# A nanobody against a bacterial helix-turn-helix regulator

The starting design is a 116-residue nanobody (VHH) set against a bacterial helix-turn-helix transcriptional regulator, possibly one domain of a larger protein. All structures and effects on binding here are computational predictions rather than measurements.

Target: MTRKAVNNDLLVQLEEVLNNYFTTETTLNKGLPSVQDIAHKVNLSPSYLSDLLRNTTGQNAQQYIQNHLIERAKELLSTTNLSVSEIAYQLGFEYSQSFSKLFKKNTKQTPLEYRQSFN

Starting design: QVQLQESGGGLVQAGGSLRLSCAASGNTSGISRSGWYRQAPGKEREFVAGIAGRSTFYADSVKGRFTISRDNAKNTVYLQMNSLKPEDTAVYYCAAGDSDEGRKYWGQGTQVTVSS

Predicted starting complex, target first:
Amino acid sequence: MTRKAVNNDLLVQLEEVLNNYFTTETTLNKGLPSVQDIAHKVNLSPSYLSDLLRNTTGQNAQQYIQNHLIERAKELLSTTNLSVSEIAYQLGFEYSQSFSKLFKKNTKQTPLEYRQSFN
Amino acid sequence: QVQLQESGGGLVQAGGSLRLSCAASGNTSGISRSGWYRQAPGKEREFVAGIAGRSTFYADSVKGRFTISRDNAKNTVYLQMNSLKPEDTAVYYCAAGDSDEGRKYWGQGTQVTVSS
């Protein structure tokens, strides 16, 4: 197995871990995932995971995880009637303002503006 | 294993107040995120309030009327419900998340009935 093929297998495994983390209420119950949490689930050191992601995607590990969080937030905003505060709580934030700031930084819209764009 | 027990439910007139308690027992060291949900007859369970660290979260329908708080020494989460309305009538459930396993625990529920 080549290094490129090994890296692709690791990326697939990482995607599965992240999707499971955000779709099974794990963030609701234990909070936002750290780079350390995710690295351990794929049996990598945090530094190795960050290097892998930087080399294969151009993103550091925190950015990569954050992108999955934002995509989950978009799904909740567009497919449910949950309040912004409940979404922040469900996604594992300790501060509702932190969710709104992060969402706006990444999407250029507040969570409420994003939701309203679908109606 | 964590066990959650709600108390403080009952019958109250509109405009009145109730305080619900959710006492946690067992291996509670990993519990950091707790919340209250409610289910009225014929409706889906809905979020009421949550607490994580020092931050609180509320459904829009209860914001300003309900207050969630936590006493870590007693392993107890409270829901102070003021200015109660008939539409607040529901079974109220306490929930808690285990930071170590990601496991969710539920109480058995306590009935709150608000008469007009």

Numbering is sequential along each chain rather than by an antibody scheme, and residues are the nanobody's unless marked as the target's.

The nanobody spans two stretches of the target, residues 25–31 and 85–96. In CDR1, Arg33 hydrogen-bonds to the backbone of target Leu28, Tyr89, Gly92 and Phe93, while the Ser34 backbone bonds to target Tyr89. Framework Phe47 and CDR2 Phe57 both pack against that tyrosine. Elsewhere in CDR2, Ser55 bonds to the backbone of target Glu94, and the Tyr58 backbone to target Ser85. CDR3 supplies a backbone hydrogen bond from Gly102 to target Asn29 and a salt bridge from Lys104 to target Glu25.

Each variant is compared with the parent, the best design up to that point.

## 1. Gly97→Arg

The Gly97→Arg variant is predicted to bind far worse and is dropped. Gly97, in CDR3, only grazes target Asn29, and with arginine there the nanobody has no reliable placement. A long, charged side chain may simply not fit.

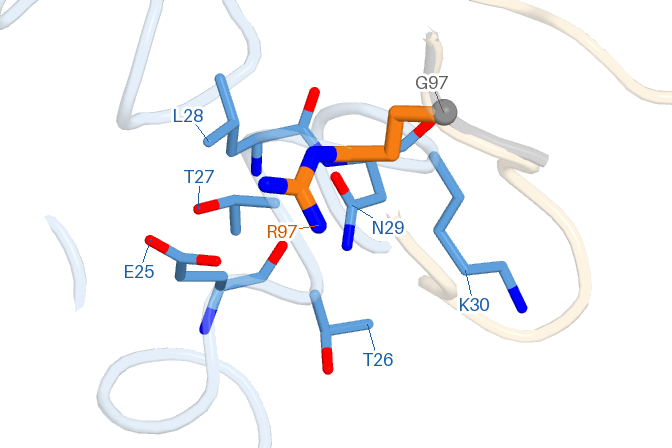
Gly97→Arg overlaid on the parent's pose near target Leu28, Asn29 and Lys30, with the old residue gray, the new one orange and target residues blue. The close-ups each come from a single predicted structure, whose polar contacts are dashed; only those that persist from model to model count as bonds in the text.

## 2. Arg33→Val + Ile51→Leu + Ala52→Glu

This change gives a much looser predicted hold, with no well-defined pose. Valine cannot make Arg33's hydrogen bonds to the target backbone. CDR2 residues 51 and 52 make only marginal contact, but Glu52 would bring an acid close to target Glu94, so either chemical change could be responsible.

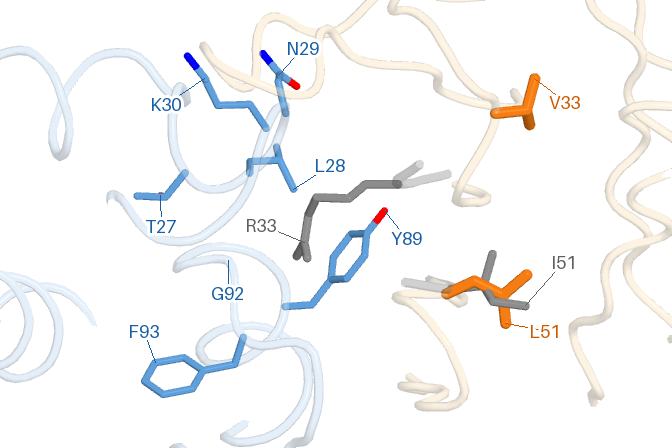
Arg33→Val and Ile51→Leu overlaid on the parent's pose, with target Leu28, Tyr89, Gly92 and Phe93.

## 3. Ser55→Gly + Gly102→Asn + Lys104→Trp

Engineered into the parent, these substitutions tighten predicted binding, and the variant becomes the new parent. Trp104 exchanges the salt bridge to target Glu25 for packing against target Leu28, Asn29 and Tyr89. Asn102 keeps the backbone bond to target Asn29, adds one through its amide and rests against target Lys30, which Arg33 no longer packs against.

Gly55 gives up serine's bond to target Glu94, but the neighboring Arg54 backbone now bonds to that residue. Burying an aromatic ring and pairing two amides are both plausible gains, though their shares cannot be separated.

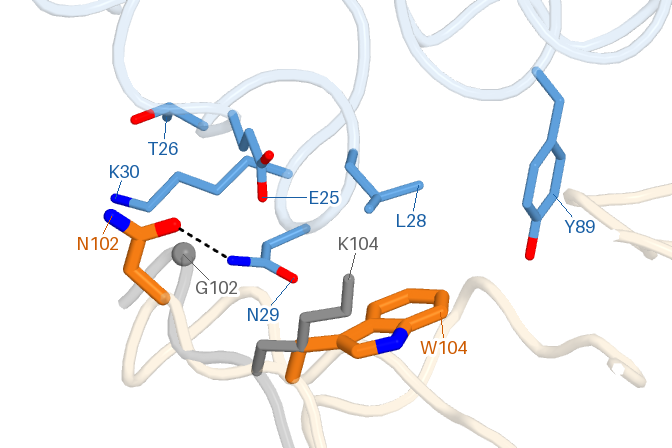
Lys104→Trp and Gly102→Asn beside target Glu25, Leu28, Asn29, Lys30 and Tyr89.

## 4. Arg33→Asn + Gly53→Ser + Arg54→Gln

With these applied, binding is expected to fall sharply, and no convincing complex forms. Asparagine can donate hydrogen bonds but is probably too short to span the target backbone groups that Arg33 reaches. Residues 53 and 54 lie by target Glu94, where losing a positive charge may also matter.

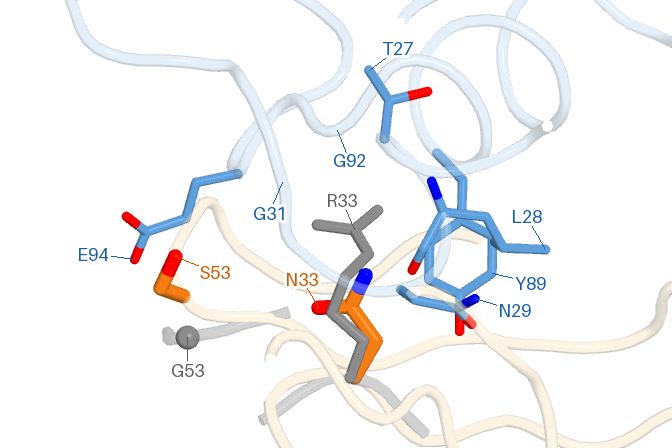
Arg33→Asn and Gly53→Ser overlaid on the parent's pose, with target Leu28, Tyr89, Gly92 and Glu94.

## 5. Gly55→Leu + Phe57→Leu + Arg103→Ser

This variant is modelled as a much poorer binder and is set aside. The nanobody shifts on the target. Leu55 takes over the surface Phe57 had covered, including target Ala88, Tyr89 and Ser96, while Leu57 moves to target Glu86 and Tyr89. Ser103 loses arginine's slight contact with target Asn29.

The shift breaks the backbone bonds from Arg54 to target Glu94 and from Tyr58 to target Ser85. The new hydrophobic packing apparently does not make up for the lost alignment.

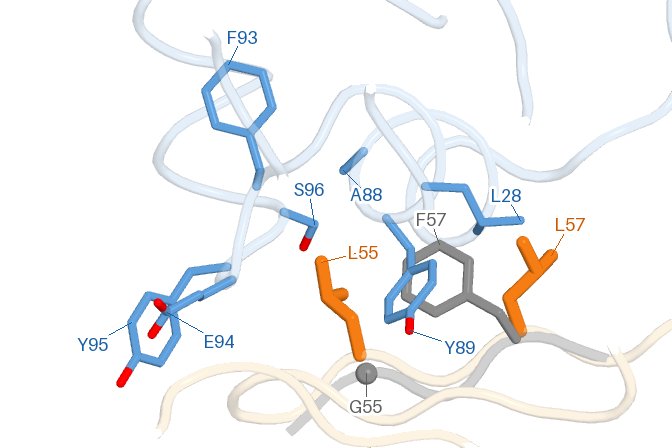
Phe57→Leu and Gly55→Leu, with the parent overlaid on the new pose, near target Ala88, Tyr89, Glu94 and Ser96.

## 6. Gly35→Leu

The predicted effect of Gly35→Leu is a far looser hold. Gly35, in CDR1, lies just within reach of target Tyr89, and leucine leaves the binding mode uncertain. The absence of a side chain probably makes room for the tyrosine ring.

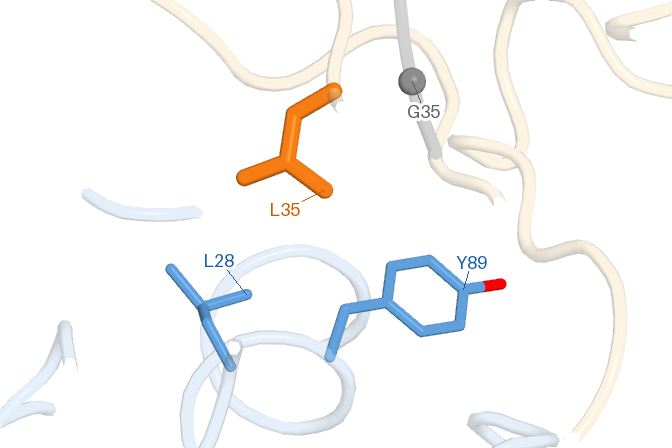
Gly35→Leu beside target Leu28 and Tyr89.

## 7. Gly55→Tyr + Phe57→Gln + Ser99→Trp

Introduced together, these greatly weaken computed binding, and the pose becomes unreliable. Glutamine replaces the ring that lies across target Ala88, Tyr89 and residues 94–96. Meanwhile, large aromatics replace small residues beside target Glu94 (position 55) and target Lys30 (position 99). Lost packing and crowding are both possible causes.

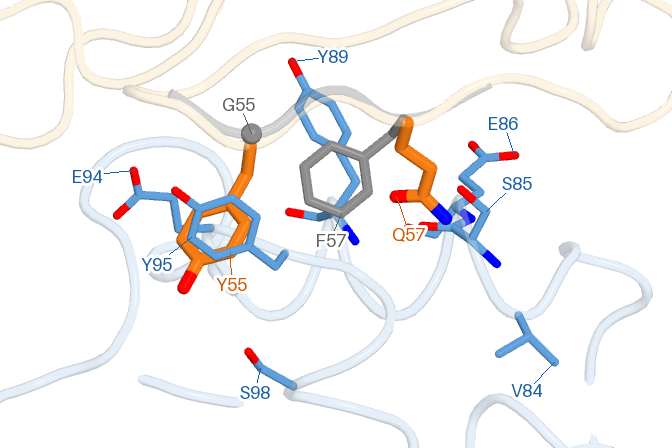
Phe57→Gln and Gly55→Tyr overlaid on the parent's pose, with target Ser85, Tyr89, Glu94 and Tyr95.

## 8. Arg33→Pro + Asn102→Asp + Arg103→Phe

With this set in place, predicted binding is greatly reduced and no clear pose remains. Proline has none of Arg33's hydrogen-bond donors and constrains CDR1. Aspartate keeps Asn102's shape but cannot donate a side-chain hydrogen bond to target Asn29. Arg103 had little contact to lose.

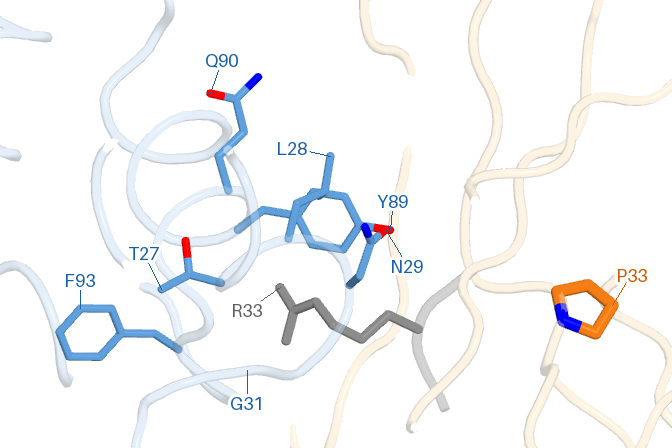
Arg33→Pro overlaid on the parent's pose, with target Leu28, Asn29, Tyr89 and Phe93.

## 9. Ser34→Ala + Gly55→Phe + Phe57→Leu

This variant is expected to bind far worse and is discarded, with no dependable pose. Ser34 bonds to target Tyr89 through its backbone, which alanine could in principle preserve. Suspicion falls more on CDR2, which again gains bulk at 55 and loses its ring at 57.

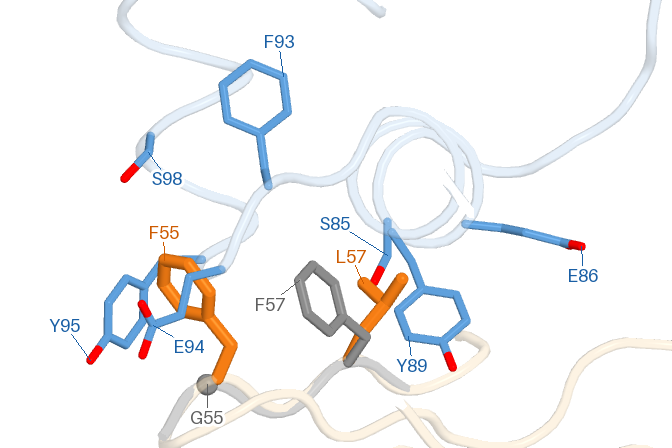
Phe57→Leu and Gly55→Phe overlaid on the parent's pose, with target Glu86, Tyr89, Glu94 and Tyr95.

## 10. Gly35→Tyr

Gly35→Tyr makes the modelled hold much looser. One might imagine the new ring stacking on target Tyr89, but the nanobody finds no settled position. Aliphatic and aromatic replacements have now each failed alone, which points to a lack of space.

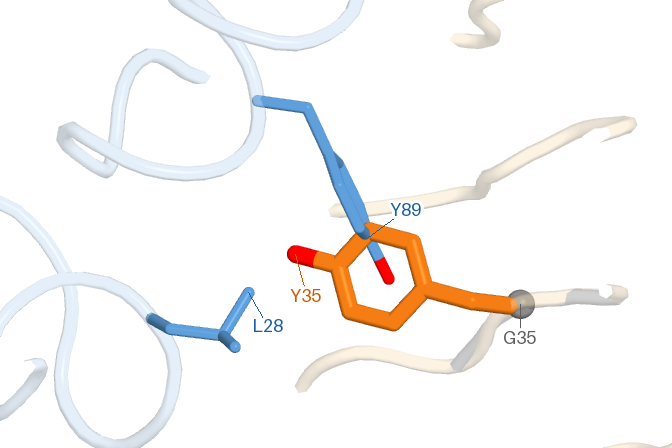
Gly35→Tyr overlaid on the parent's pose, beside target Leu28 and Tyr89.

## 11. Arg33→Leu + Asp98→Ser + Ser99→Phe

Built into the parent, these substitutions severely weaken predicted binding and leave the pose undefined. Leucine might mimic Arg33's packing on target Leu28 and Tyr89, but not its hydrogen bonds. Phe99 adds bulk where serine rests on target Lys30, whereas Asp98 only brushes target Asn29.

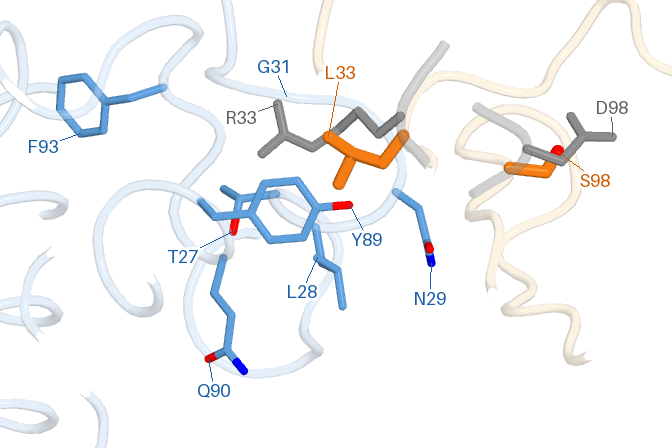
Arg33→Leu and Asp98→Ser overlaid on the parent's pose, with target Leu28, Asn29, Tyr89 and Phe93.

## 12. Phe57→Tyr + Gly97→Phe + Asn102→Gly

With these applied, binding is expected to be far weaker, and the placement is again uncertain. Tyr57 adds only a hydroxyl, though in a closely packed spot. Gly102 restores the starting residue, giving up the amide bond to target Asn29. Phe97 is a strong suspect, since a large side chain there has already failed alone.

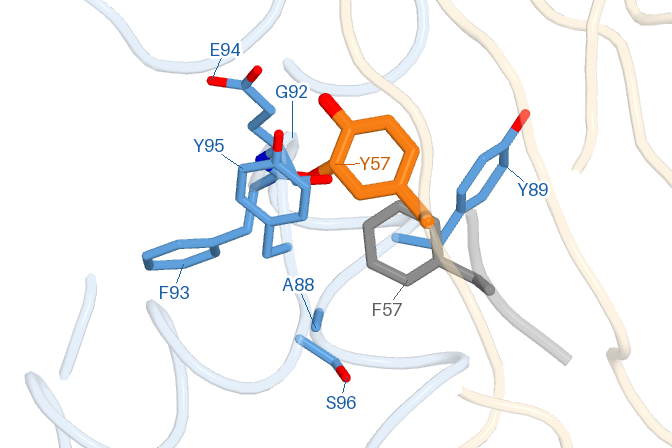
Phe57→Tyr among target Ala88, Tyr89, Glu94, Tyr95 and Ser96.

## 13. Arg33→Tyr + Arg54→Met + Ser99→Asn

This variant is predicted to bind much less well and is dropped, lacking any credible pose. A tyrosine hydroxyl is unlikely to replace the guanidinium's spread of bonds to the target backbone. Met54 also removes a positive charge near target Glu94, and Asn99 alters the contact with target Lys30.

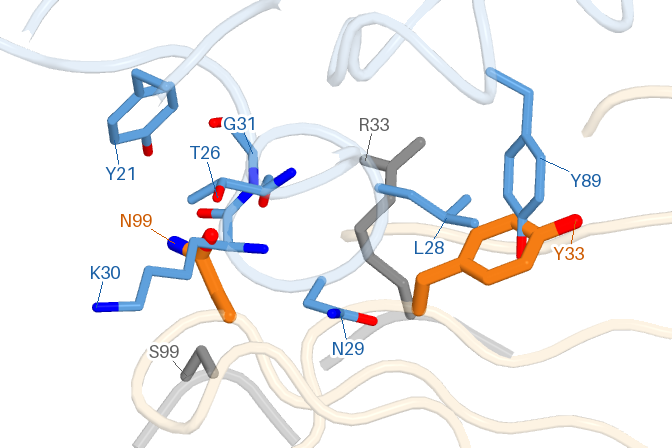
Arg33→Tyr and Ser99→Asn overlaid on the parent's pose, with target Leu28, Asn29, Lys30 and Tyr89.

## 14. Gly50→Asp + Phe57→Asn + Gly97→Glu

The computed hold after this change is far looser, with no consistent placement. Acids replace glycines lying just off target Tyr89 (position 50) and target Asn29 (position 97), where a charge could be costly to bury. Asn57 also removes the aromatic surface from CDR2.

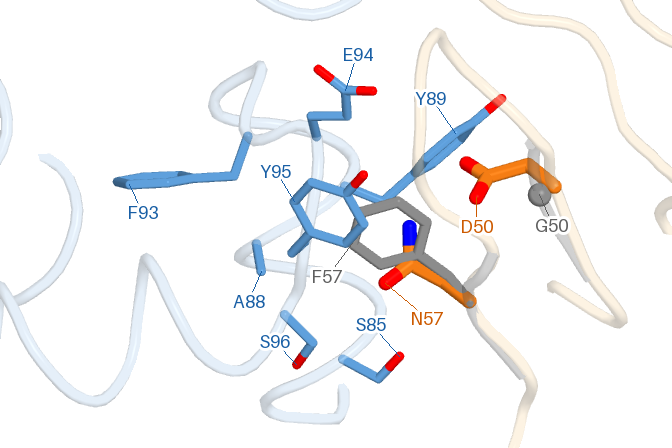
Phe57→Asn and Gly50→Asp overlaid on the parent's pose, with target Ala88, Tyr89, Glu94 and Ser96.

## 15. Ser32→Gly + Asp98→Ser + Asp100→Val

Engineered into the parent, these substitutions strengthen predicted binding, and all three are carried forward. The contacts do not explain why. Gly32 loses a faint contact with target Asn29, Ser98 grazes it as aspartate did, and position 100 has no lasting contact either way. Removing two negative charges may suit a site bearing several glutamates, or the loops may adopt their bound shapes more easily.

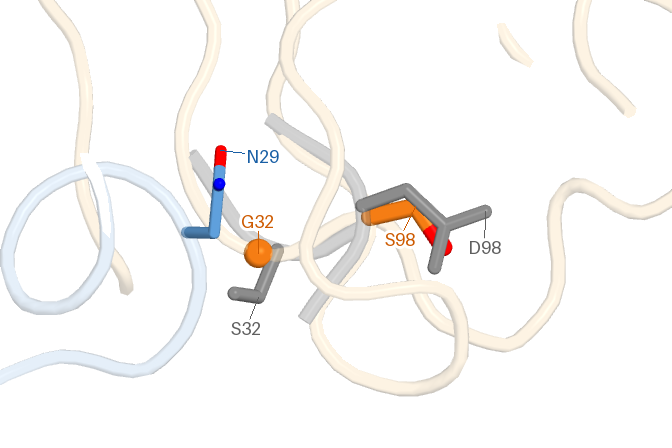
Asp98→Ser and Ser32→Gly near target Asn29.

## 16. Gly55→Ser + Ser98→Asp + Asn102→Asp

With this combination, predicted binding drops steeply and the pose is lost. Ser55 and Asp98, close to target Glu94 and Asn29 respectively, were both compatible with the starting pose. That casts suspicion on Asp102, which lacks the amide that bonded to target Asn29, although the added negative charge as a whole could be responsible.

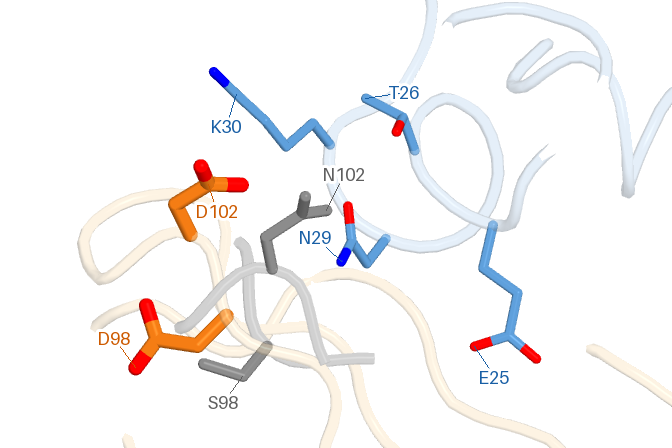
Asn102→Asp and Ser98→Asp near target Glu25, Asn29 and Lys30.

## 17. Gly53→Arg

The Gly53→Arg variant is predicted to bind better and is kept. Where glycine only skimmed target Glu94, Arg53 hydrogen-bonds to it through the nanobody backbone. Its neighbors engage too: Ala52 packs on target Glu94, Arg54 packs on target Tyr95, and Gly55 makes a backbone-to-backbone bond with target Glu94. Arg53 forms no salt bridge, so the gain probably comes from a better-seated CDR2, perhaps helped by the positive charge.

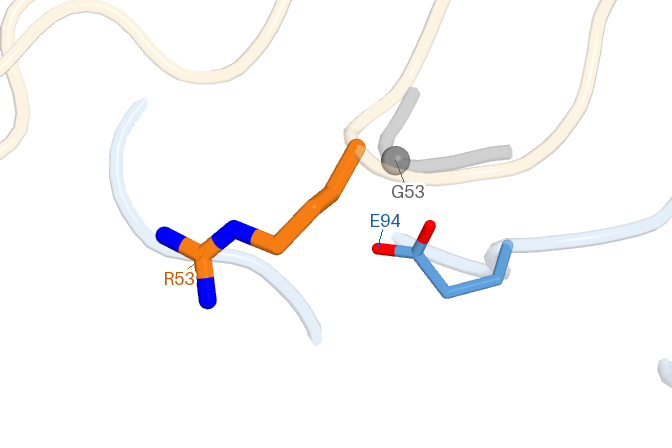
Gly53→Arg beside target Glu94.

## The resulting design

Variant 17 is the best overall. It has a confidently modelled interface and is predicted to bind far better than the starting design. It carries Ser32→Gly + Gly53→Arg + Ser55→Gly + Asp98→Ser + Asp100→Val + Gly102→Asn + Lys104→Trp.

Final design: QVQLQESGGGLVQAGGSLRLSCAASGNTSGIGRSGWYRQAPGKEREFVAGIARRGTFYADSVKGRFTISRDNAKNTVYLQMNSLKPEDTAVYYCAAGSSVENRWYWGQGTQVTVSS

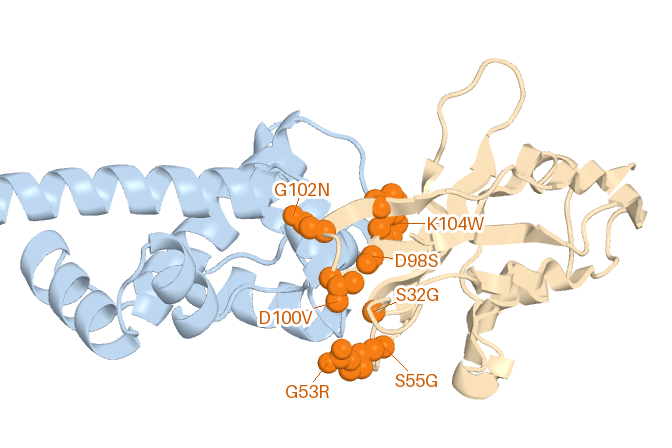
The whole final complex, with the target pale blue, the nanobody pale orange and the side chains that differ from the start as orange spheres.

## What this target wants from a binder

The predictions favor a close fit around target Tyr89, with Phe47 and Phe57 packing against it and the Ser34 backbone bonding to it. They also favor arginine at 33, which in the final model bonds to the backbone of target Gly92 and Phe93 and forms a salt bridge with target Glu94. Every variant replacing Arg33 or Phe57 fares far worse, though always with other substitutions present.

Target Glu94 is best met by the backbone of CDR2 residues 53–55, with arginine at 53 and a small residue at 55, while the Tyr58 backbone holds target Ser85. On the other stretch, the favored combination is an amide at 102 for target Asn29, a small Ser99 against target Lys30, and a broad aromatic at 104, which ends up against target Glu25 and Leu28.

The clearest thing to avoid is bulk at Gly35 or Gly97, where single substitutions are enough to undo the predicted complex. Less directly, the predictions argue against large residues at 55 and 99 and against extra acids in CDR2 and CDR3.